# Nanobody substitutions at the strand surface of a cold shock domain

The site on this target, a cold shock domain-containing protein from the Terrabacteria group, mixes nonpolar strand residues with acidic and basic side chains. A binder has to cover the nonpolar surface while accommodating charges of both signs nearby.

Target sequence: MERGVVKWFDGRMGYGFVVDAQGRDVFLHRRVLRRAGRRRLDPGEIVEYEAEVTPRGIKITQLVVRAREPLE

Starting nanobody: EVQLVESGGGLVQAGGSLGLSCSASGLTSSINVLGWYRQAPGKQREFVARIFNVGVIKYADTVKGRFTISRDNAKNTVYLQMNSLKPEDTAVYYCSSRELGSPRYWGQGTLVTVSS

The predicted pose of the binder on its target:
């Protein structure tokens, strides 16, 4: 699994982005987030995920949300 | 082992500005965070701002719009530009680092005094 930092997630739009270690945006759809047992993510949360590269970018296929570490 | 060295503290008049910097060494993770906390006499240390190496930023509500955090990843240096300073900003300011799976590290602190 890869690690990333939540950039933002918009519950109204139903998607958001995680930033990987190279600074690239990685797409997160609400369906994947809900399968991980969450409805919301805040900027700065650290997640572990599996992703696939598509012609339109990198998208998350499976997500694990860790506790809020190391932020506060 | 992470080492953090702050600089830039001093005495400033209310309404003034002051810039802090912190040089970090020993960071090893591809995702890490540098930040600023402060502690006024008789109070608990409180969060001020933090920035990930990948650019995600957070500010405490009490400093939003007045303070700006930035980071130079090539130098592993974090900066805090403090504008519109108030007497209640008087505190020892501490640089802090975290990496997942590692303890939080602290610098020695730098004193900022804002006089009315």
């Amino acid at each position: 699994m890869e690690r990333g930092v939540v950039k933002w997630f918009d519950g109204r739009m139903g998607y958001g982005f995680v930033v990987d270690a190279q600074g690239r945006d990685v797409f997160l759809h609400r369906r994947v987030l809900r399968r991980a047992g969450r409805r919301r993510l805040d900027p700065g949360e650290i997640v572990e995920y599996e992703a696939e590269v598509t012609p339109r970018g990198i998208k998350i296929t499976q997500l694990v949300v860790r506790a809020r570490e190391p932020l506060e | 082992e992470v080492q953090l060295v702050e600089s830039g503290g001093g005495l400033v008049q209310a309404g003034g500005s002051l810039g802090l910097s912190c040089s970090a060494s020993g960071l090893t993770s591809s995702i890490n965070v540098l930040g600023w906390y402060r502690q006024a006499p008789g109070k608990q240390r409180e969060f001020v701002a933090r920035i990930f190496n990948v650019g995600v930023i957070k500010y405490a509500d009490t400093v939003k719009g007045r303070f700006t955090i930035s980071r130079d990843n090539a130098k592993n240096t974090v900066y805090l530009q403090m504008n519109s300073l108030k007497p209640e900003d008087t505190a020892v300011y501490y640089c802090s680092s975290r990496e997942l799976g590692s303890p939080r590290y602290w610098g020695q602190g730098t004193l900022v005094t804002v006089s009315s």

Numbering is sequential along each chain, without an antibody scheme. All structures and outcomes here come from computation, and no affinity has been measured. Each variant is built on and compared with the running best, initially the starting nanobody.

## CDR1 and CDR2 on the strands

Combining I to D at position 31, R to K at position 50 and V to I at position 54 is expected to lower affinity greatly. In the starting design, binder I31 lies against target R3, G4, V5 and A21, binder V54 covers target V5, V19 and A21, and binder R50 hydrogen-bonds to the backbone of target P43. The variant cannot be placed reliably. Burying a carboxylate at position 31 may be costly, but the three effects cannot be separated.

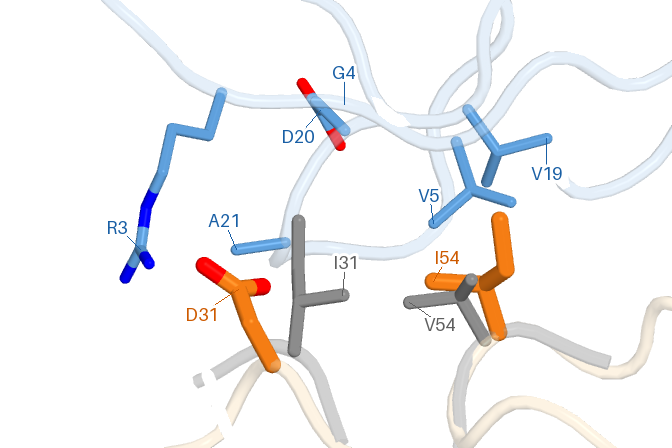
Substitutions at positions 31 and 54, laid onto the earlier pose near target R3, V5, V19 and A21, with old side chains gray, new ones orange and target residues blue. The close-ups each come from a single predicted structure, whose polar contacts are dashed; some don't hold up in repeat predictions, and the text doesn't count them.

## CDR3 and the target's C-terminal loop

For R to D at position 98, the predicted outcome is a large loss of affinity. Binder R98 only grazes target E69 and P70, yet the aspartate variant has no dependable binding geometry. In this pose, reversing the charge might introduce repulsion from target E69.

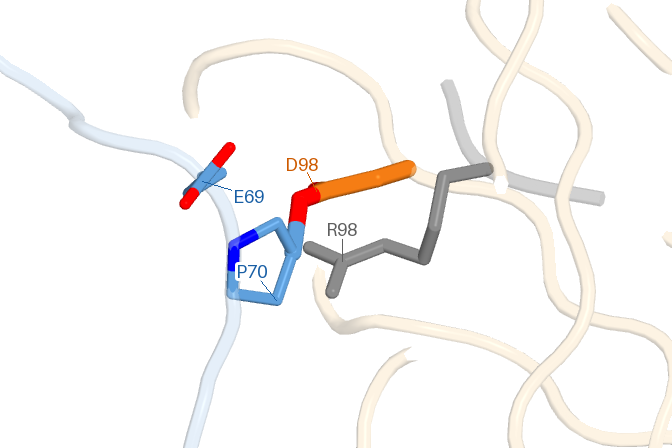
R to D at position 98, with target E69 and P70.

Together, S to G at position 30, K to R at position 58 and L to R at position 100 make the modelled binder hold less tightly. Binder S30 brushes target A21, binder K58 forms a salt bridge with target E72, and binder L100 rests on target R3 and E69. The variant's placement is uncertain. Arginine at position 100 could be repelled by target R3, although it is not tested alone.

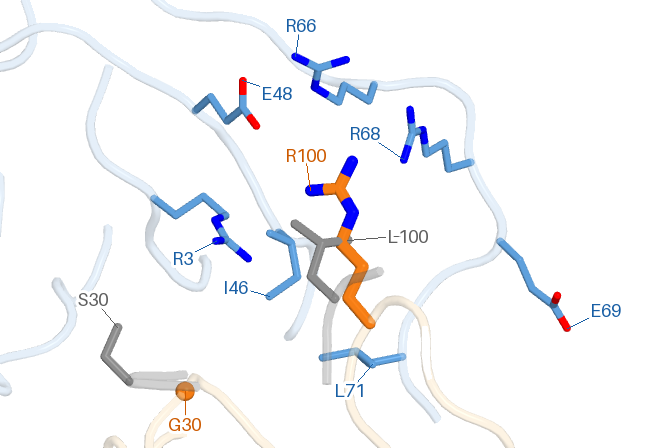
Substitutions at positions 30 and 100, with target residues including R3, I46, E48 and E69.

The computed verdict on R to Y at position 98 is that it strongly destabilizes binding. No credible complex emerges. Tyrosine is uncharged, so repulsion cannot account for both results at this position. The arginine may contribute more than its slight contact with target E69 and P70 suggests.

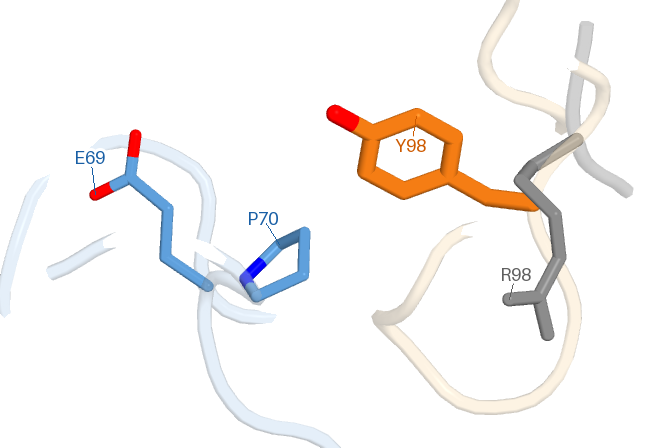
R to Y at position 98, with target E69 and P70.

The model suggests that R to Y at position 98 with L to Y at position 100 severely hinders recognition. The second tyrosine replaces the leucine lying against target R3 and E69, and the pose remains unresolved. It provides no rescue, but its own cost is hidden by that of the first.

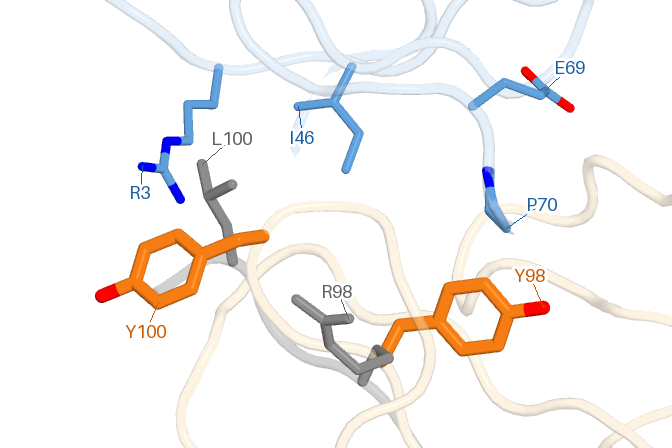
Tyrosines at positions 98 and 100, with target R3, I46, E69 and P70.

## CDR2 and CDR3 around target V5 and I46

F to S at position 52, G to H at position 101 and S to R at position 102 together greatly strengthen the predicted interface. Binder F52 spans target V5, G44, I46 and L71, whereas serine touches only target V5. Binder G101 scarcely reaches target E69, while histidine hydrogen-bonds to target E48 and R66. Position 102 has no persistent contact before or after.

The pose shifts, bringing binder I31 and V33 onto target I46 and binder Y37 onto target L71. Removing the ring may let these residues settle while the histidine anchors CDR3. All three substitutions enter the running best.

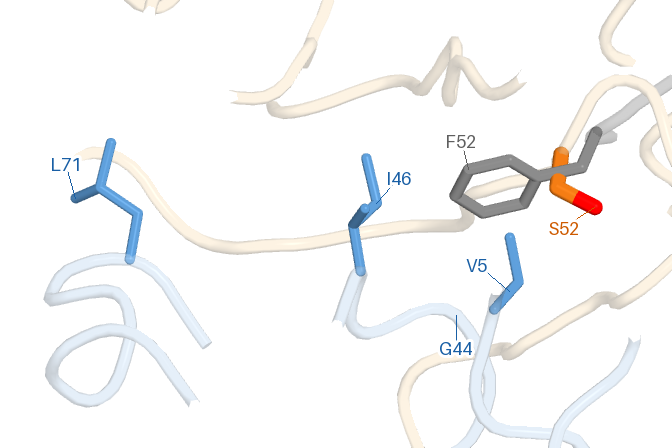
F to S at position 52, with target V5, G44, I46 and L71.

V to A at position 56 is expected to reduce affinity sharply. Binder V56 now nestles among target V5, K7, V19 and P43, and the alanine variant yields no trustworthy pose. This single substitution suggests that the branched side chain is needed to fill that largely nonpolar space.

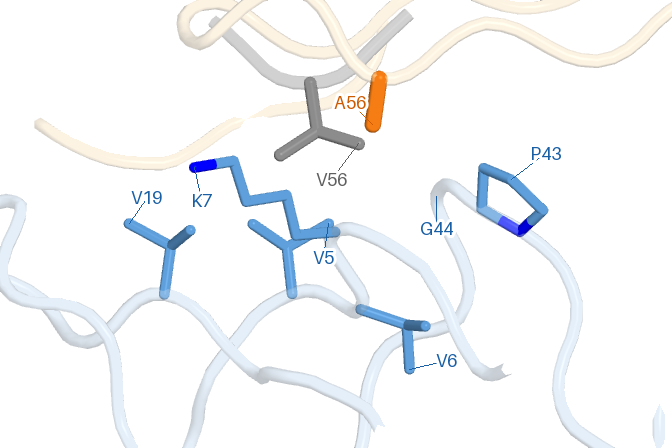
V to A at position 56, with target V5, K7, V19 and P43.

Pairing V to A at position 56 with L to R at position 100 brings a large predicted loss of affinity. Besides shortening the valine, it removes the leucine that now sits on target R3, I46 and E48. Again the binder cannot be positioned with confidence. The alanine alone has that effect, so this shows only that arginine does not compensate.

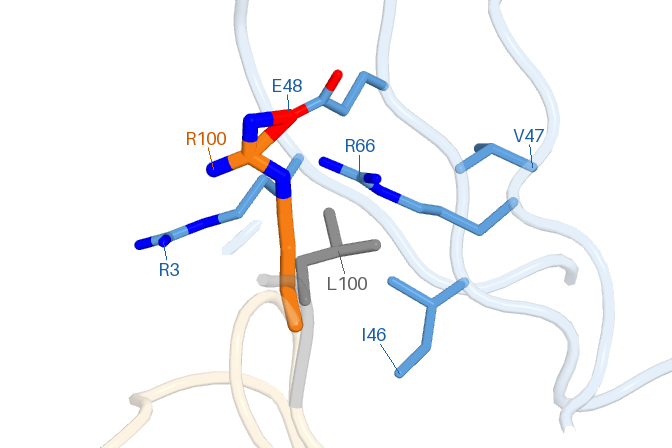
L to R at position 100, with target R3, I46, E48 and R66.

With S to F at position 52 and H to G at position 101, the binder is predicted to stick less tightly. The restored phenylalanine contacts target V5, G44 and L71, while glycine gives up the hydrogen bonds to target E48 and R66. The pose moves: binder V33 reaches target L71, binder I31 and V33 leave target I46, and binder S29 loses its hydrogen bond to target R3. Binder R102 remains, so the earlier gain apparently depends on the serine, the histidine or both.

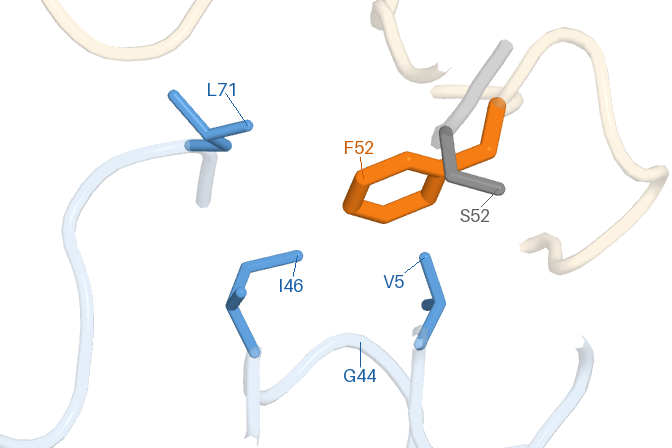
S to F at position 52, with target V5, G44, I46 and L71.

## CDR3 beside target R3, E48 and R66

S to M at position 30, R to Q at position 98 and L to K at position 100 are jointly computed to be highly destabilizing for binding. Binder S30 makes only glancing contact with target A21, but binder R98 now forms a salt bridge with target E69, and binder L100 covers target I46. No reliable pose is found. Losing the ion pair and placing a charge near target R3 are both plausible causes.

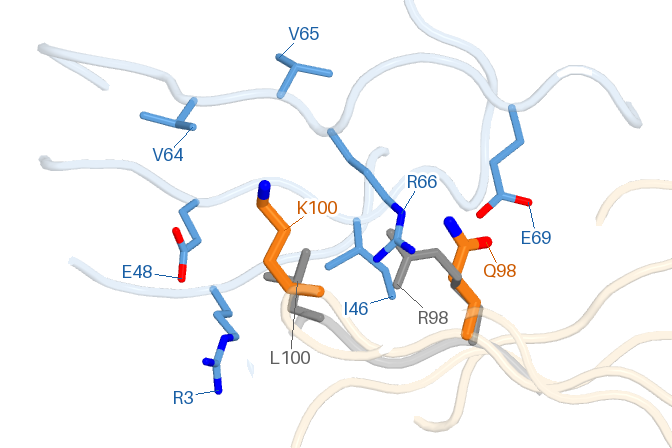
Substitutions at positions 98 and 100, with target residues including R3, I46, E48 and E69.

The model indicates that S to M at position 52, L to T at position 100 and H to D at position 101 markedly impair recognition. Methionine keeps the contact with target V5. Threonine hardly reaches target R3, I46 and L71, and aspartate makes neither of the histidine's hydrogen bonds, perhaps because target E48 repels it. In the shifted pose, binder I31 leaves target A21 and I46, and binder S29 releases target R3. New contacts with target L71 and E72 evidently do not make up for this.

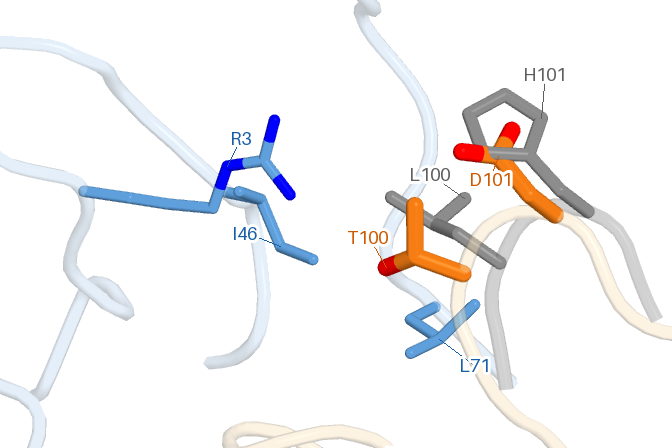
Substitutions at positions 100 and 101, with the old binder laid onto the new pose near target R3, I46 and L71.

R to S at position 98 substantially weakens the modelled interface. The salt bridge with target E69 gives way to marginal contact with target I46. Binder H101 gains contact with target V47 but loses its hydrogen bonds to target E48 and R66, and binder S29 loses its bond to target R3. An ion pair at position 98 may therefore help hold the rest of CDR3 in place.

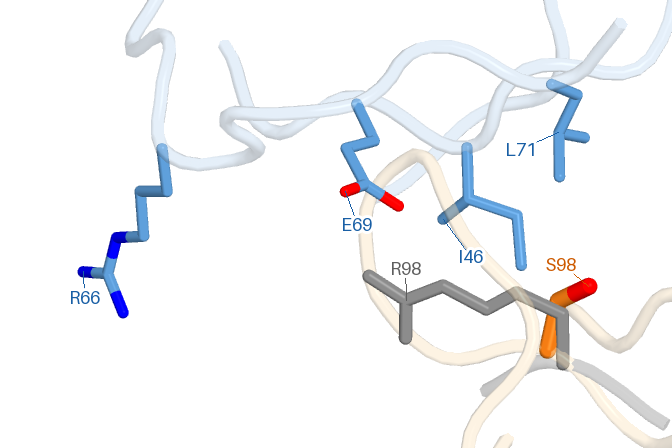
R to S at position 98, with target I46, R66, E69 and L71.

I to F at position 31, S to W at position 52 and L to E at position 100 are expected to lower affinity. Phenylalanine keeps the isoleucine's contacts except target I46. Tryptophan covers target V5, G44 and L71 and hydrogen-bonds to the backbone of the last, while glutamate touches target I46 and forms salt bridges with target R3 and R68. However, the pose shifts, taking binder V33 off target I46, binder Y37 off target L71 and binder S29 off target R3. Attractive local contacts seem to come at the expense of the overall fit.

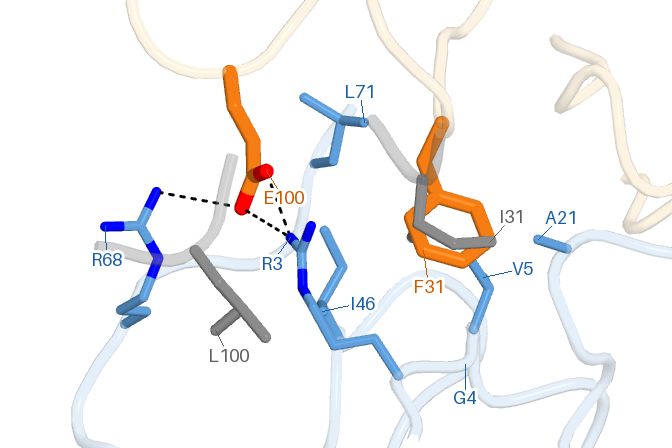
Substitutions at positions 31 and 100, with target residues including R3, V5, I46 and R68.

## The charged rim near target E69 and E72

For R to K at position 50, the prediction is a gain of affinity. Arginine touches target G44, hydrogen-bonds to the backbone of target P43 and pairs with target E72. Lysine keeps only the contact with target G44, so the contacts do not explain the improvement. The substitution, earlier part of an unfavorable triple, joins the running best.

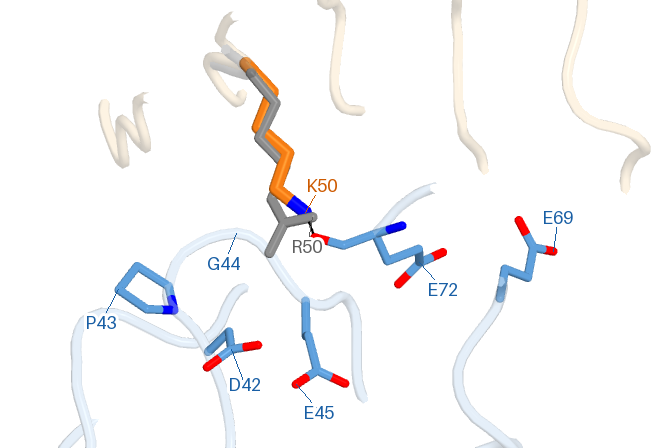
R to K at position 50, with target P43, G44 and E72.

L to M at position 34 with R to D at position 98 makes the modelled binder grip more tightly. Neither residue at position 34 steadily touches the target. Binder D98 exchanges the salt bridge to target E69 for one to target R66 and lies against target I46, although the like charge of target E69 remains close. Binder Y37, K50 and K58 all gain interactions with target E72.

The same aspartate is strongly unfavorable in the starting design, so its value probably depends on the altered pose or the accompanying substitutions. The methionine's share is not isolated, and both are carried forward.

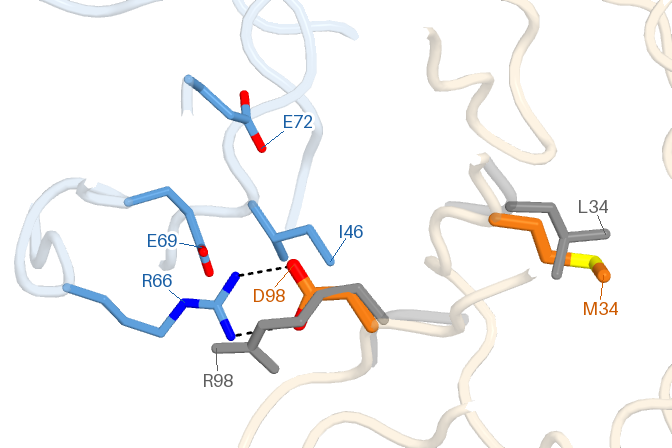
Substitutions at positions 34 and 98, with target I46, R66, E69 and E72.

S to H at position 30 with K to N at position 50 is computed to destabilize binding severely. Binder S30 is peripheral, near target A21, whereas binder K50 now contacts target G44 and forms a salt bridge with target E72. The variant has no convincing placement. Asparagine is shorter and neutral and cannot keep that ion pair, but the histidine may also contribute.

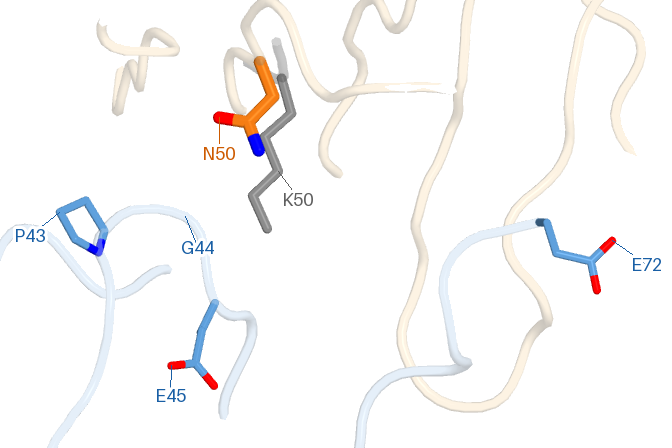
K to N at position 50, with target P43, G44, E45 and E72.

## What the predictions favor at this site

The best design overall carries M34, K50, S52, D98, H101 and R102. Its interface is modelled with confidence, and its predicted binding is far better than that of the starting nanobody.

Final sequence: EVQLVESGGGLVQAGGSLGLSCSASGLTSSINVMGWYRQAPGKQREFVAKISNVGVIKYADTVKGRFTISRDNAKNTVYLQMNSLKPEDTAVYYCSSDELHRPRYWGQGTLVTVSS

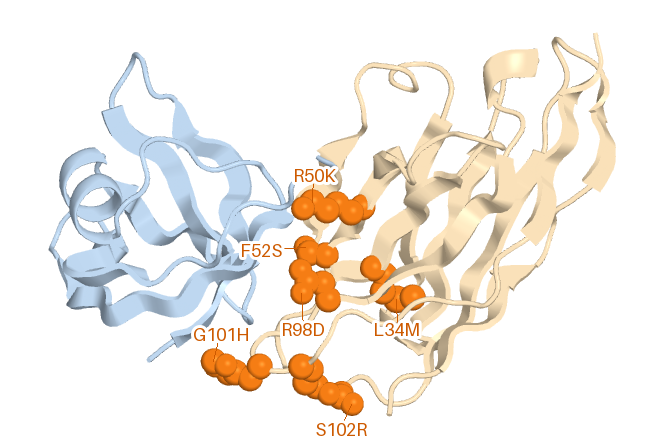
The final complex, with the target pale blue, the binder pale orange and side chains that differ from the start as orange spheres.

The predictions favor aliphatic side chains over the strands: binder I31, V33, V54, V56 and L100 together cover target V5, V19, A21 and I46. The evidence is most direct for binder V56, since positions 31, 54 and 100 change only in combinations. A small residue at binder position 52, together with histidine at 101 to hydrogen-bond with target E48, accompanies the preferred pose.

Around this core, the predictions favor matched polar partners. Binder S29 bonds to target R3, binder Y37, K50 and K58 converge on target E72, and binder R104 pairs with target E69. Binder position 98 appears to need a charge with a reachable partner, finally aspartate opposite target R66.

The predictions argue against shortening binder V56 or neutralizing position 98 and, less directly, against bulk at 52, an acid at 31 or 101, and replacing L100. They also caution against judging a substitution by its own contacts alone, because its effect can depend on how the whole nanobody sits.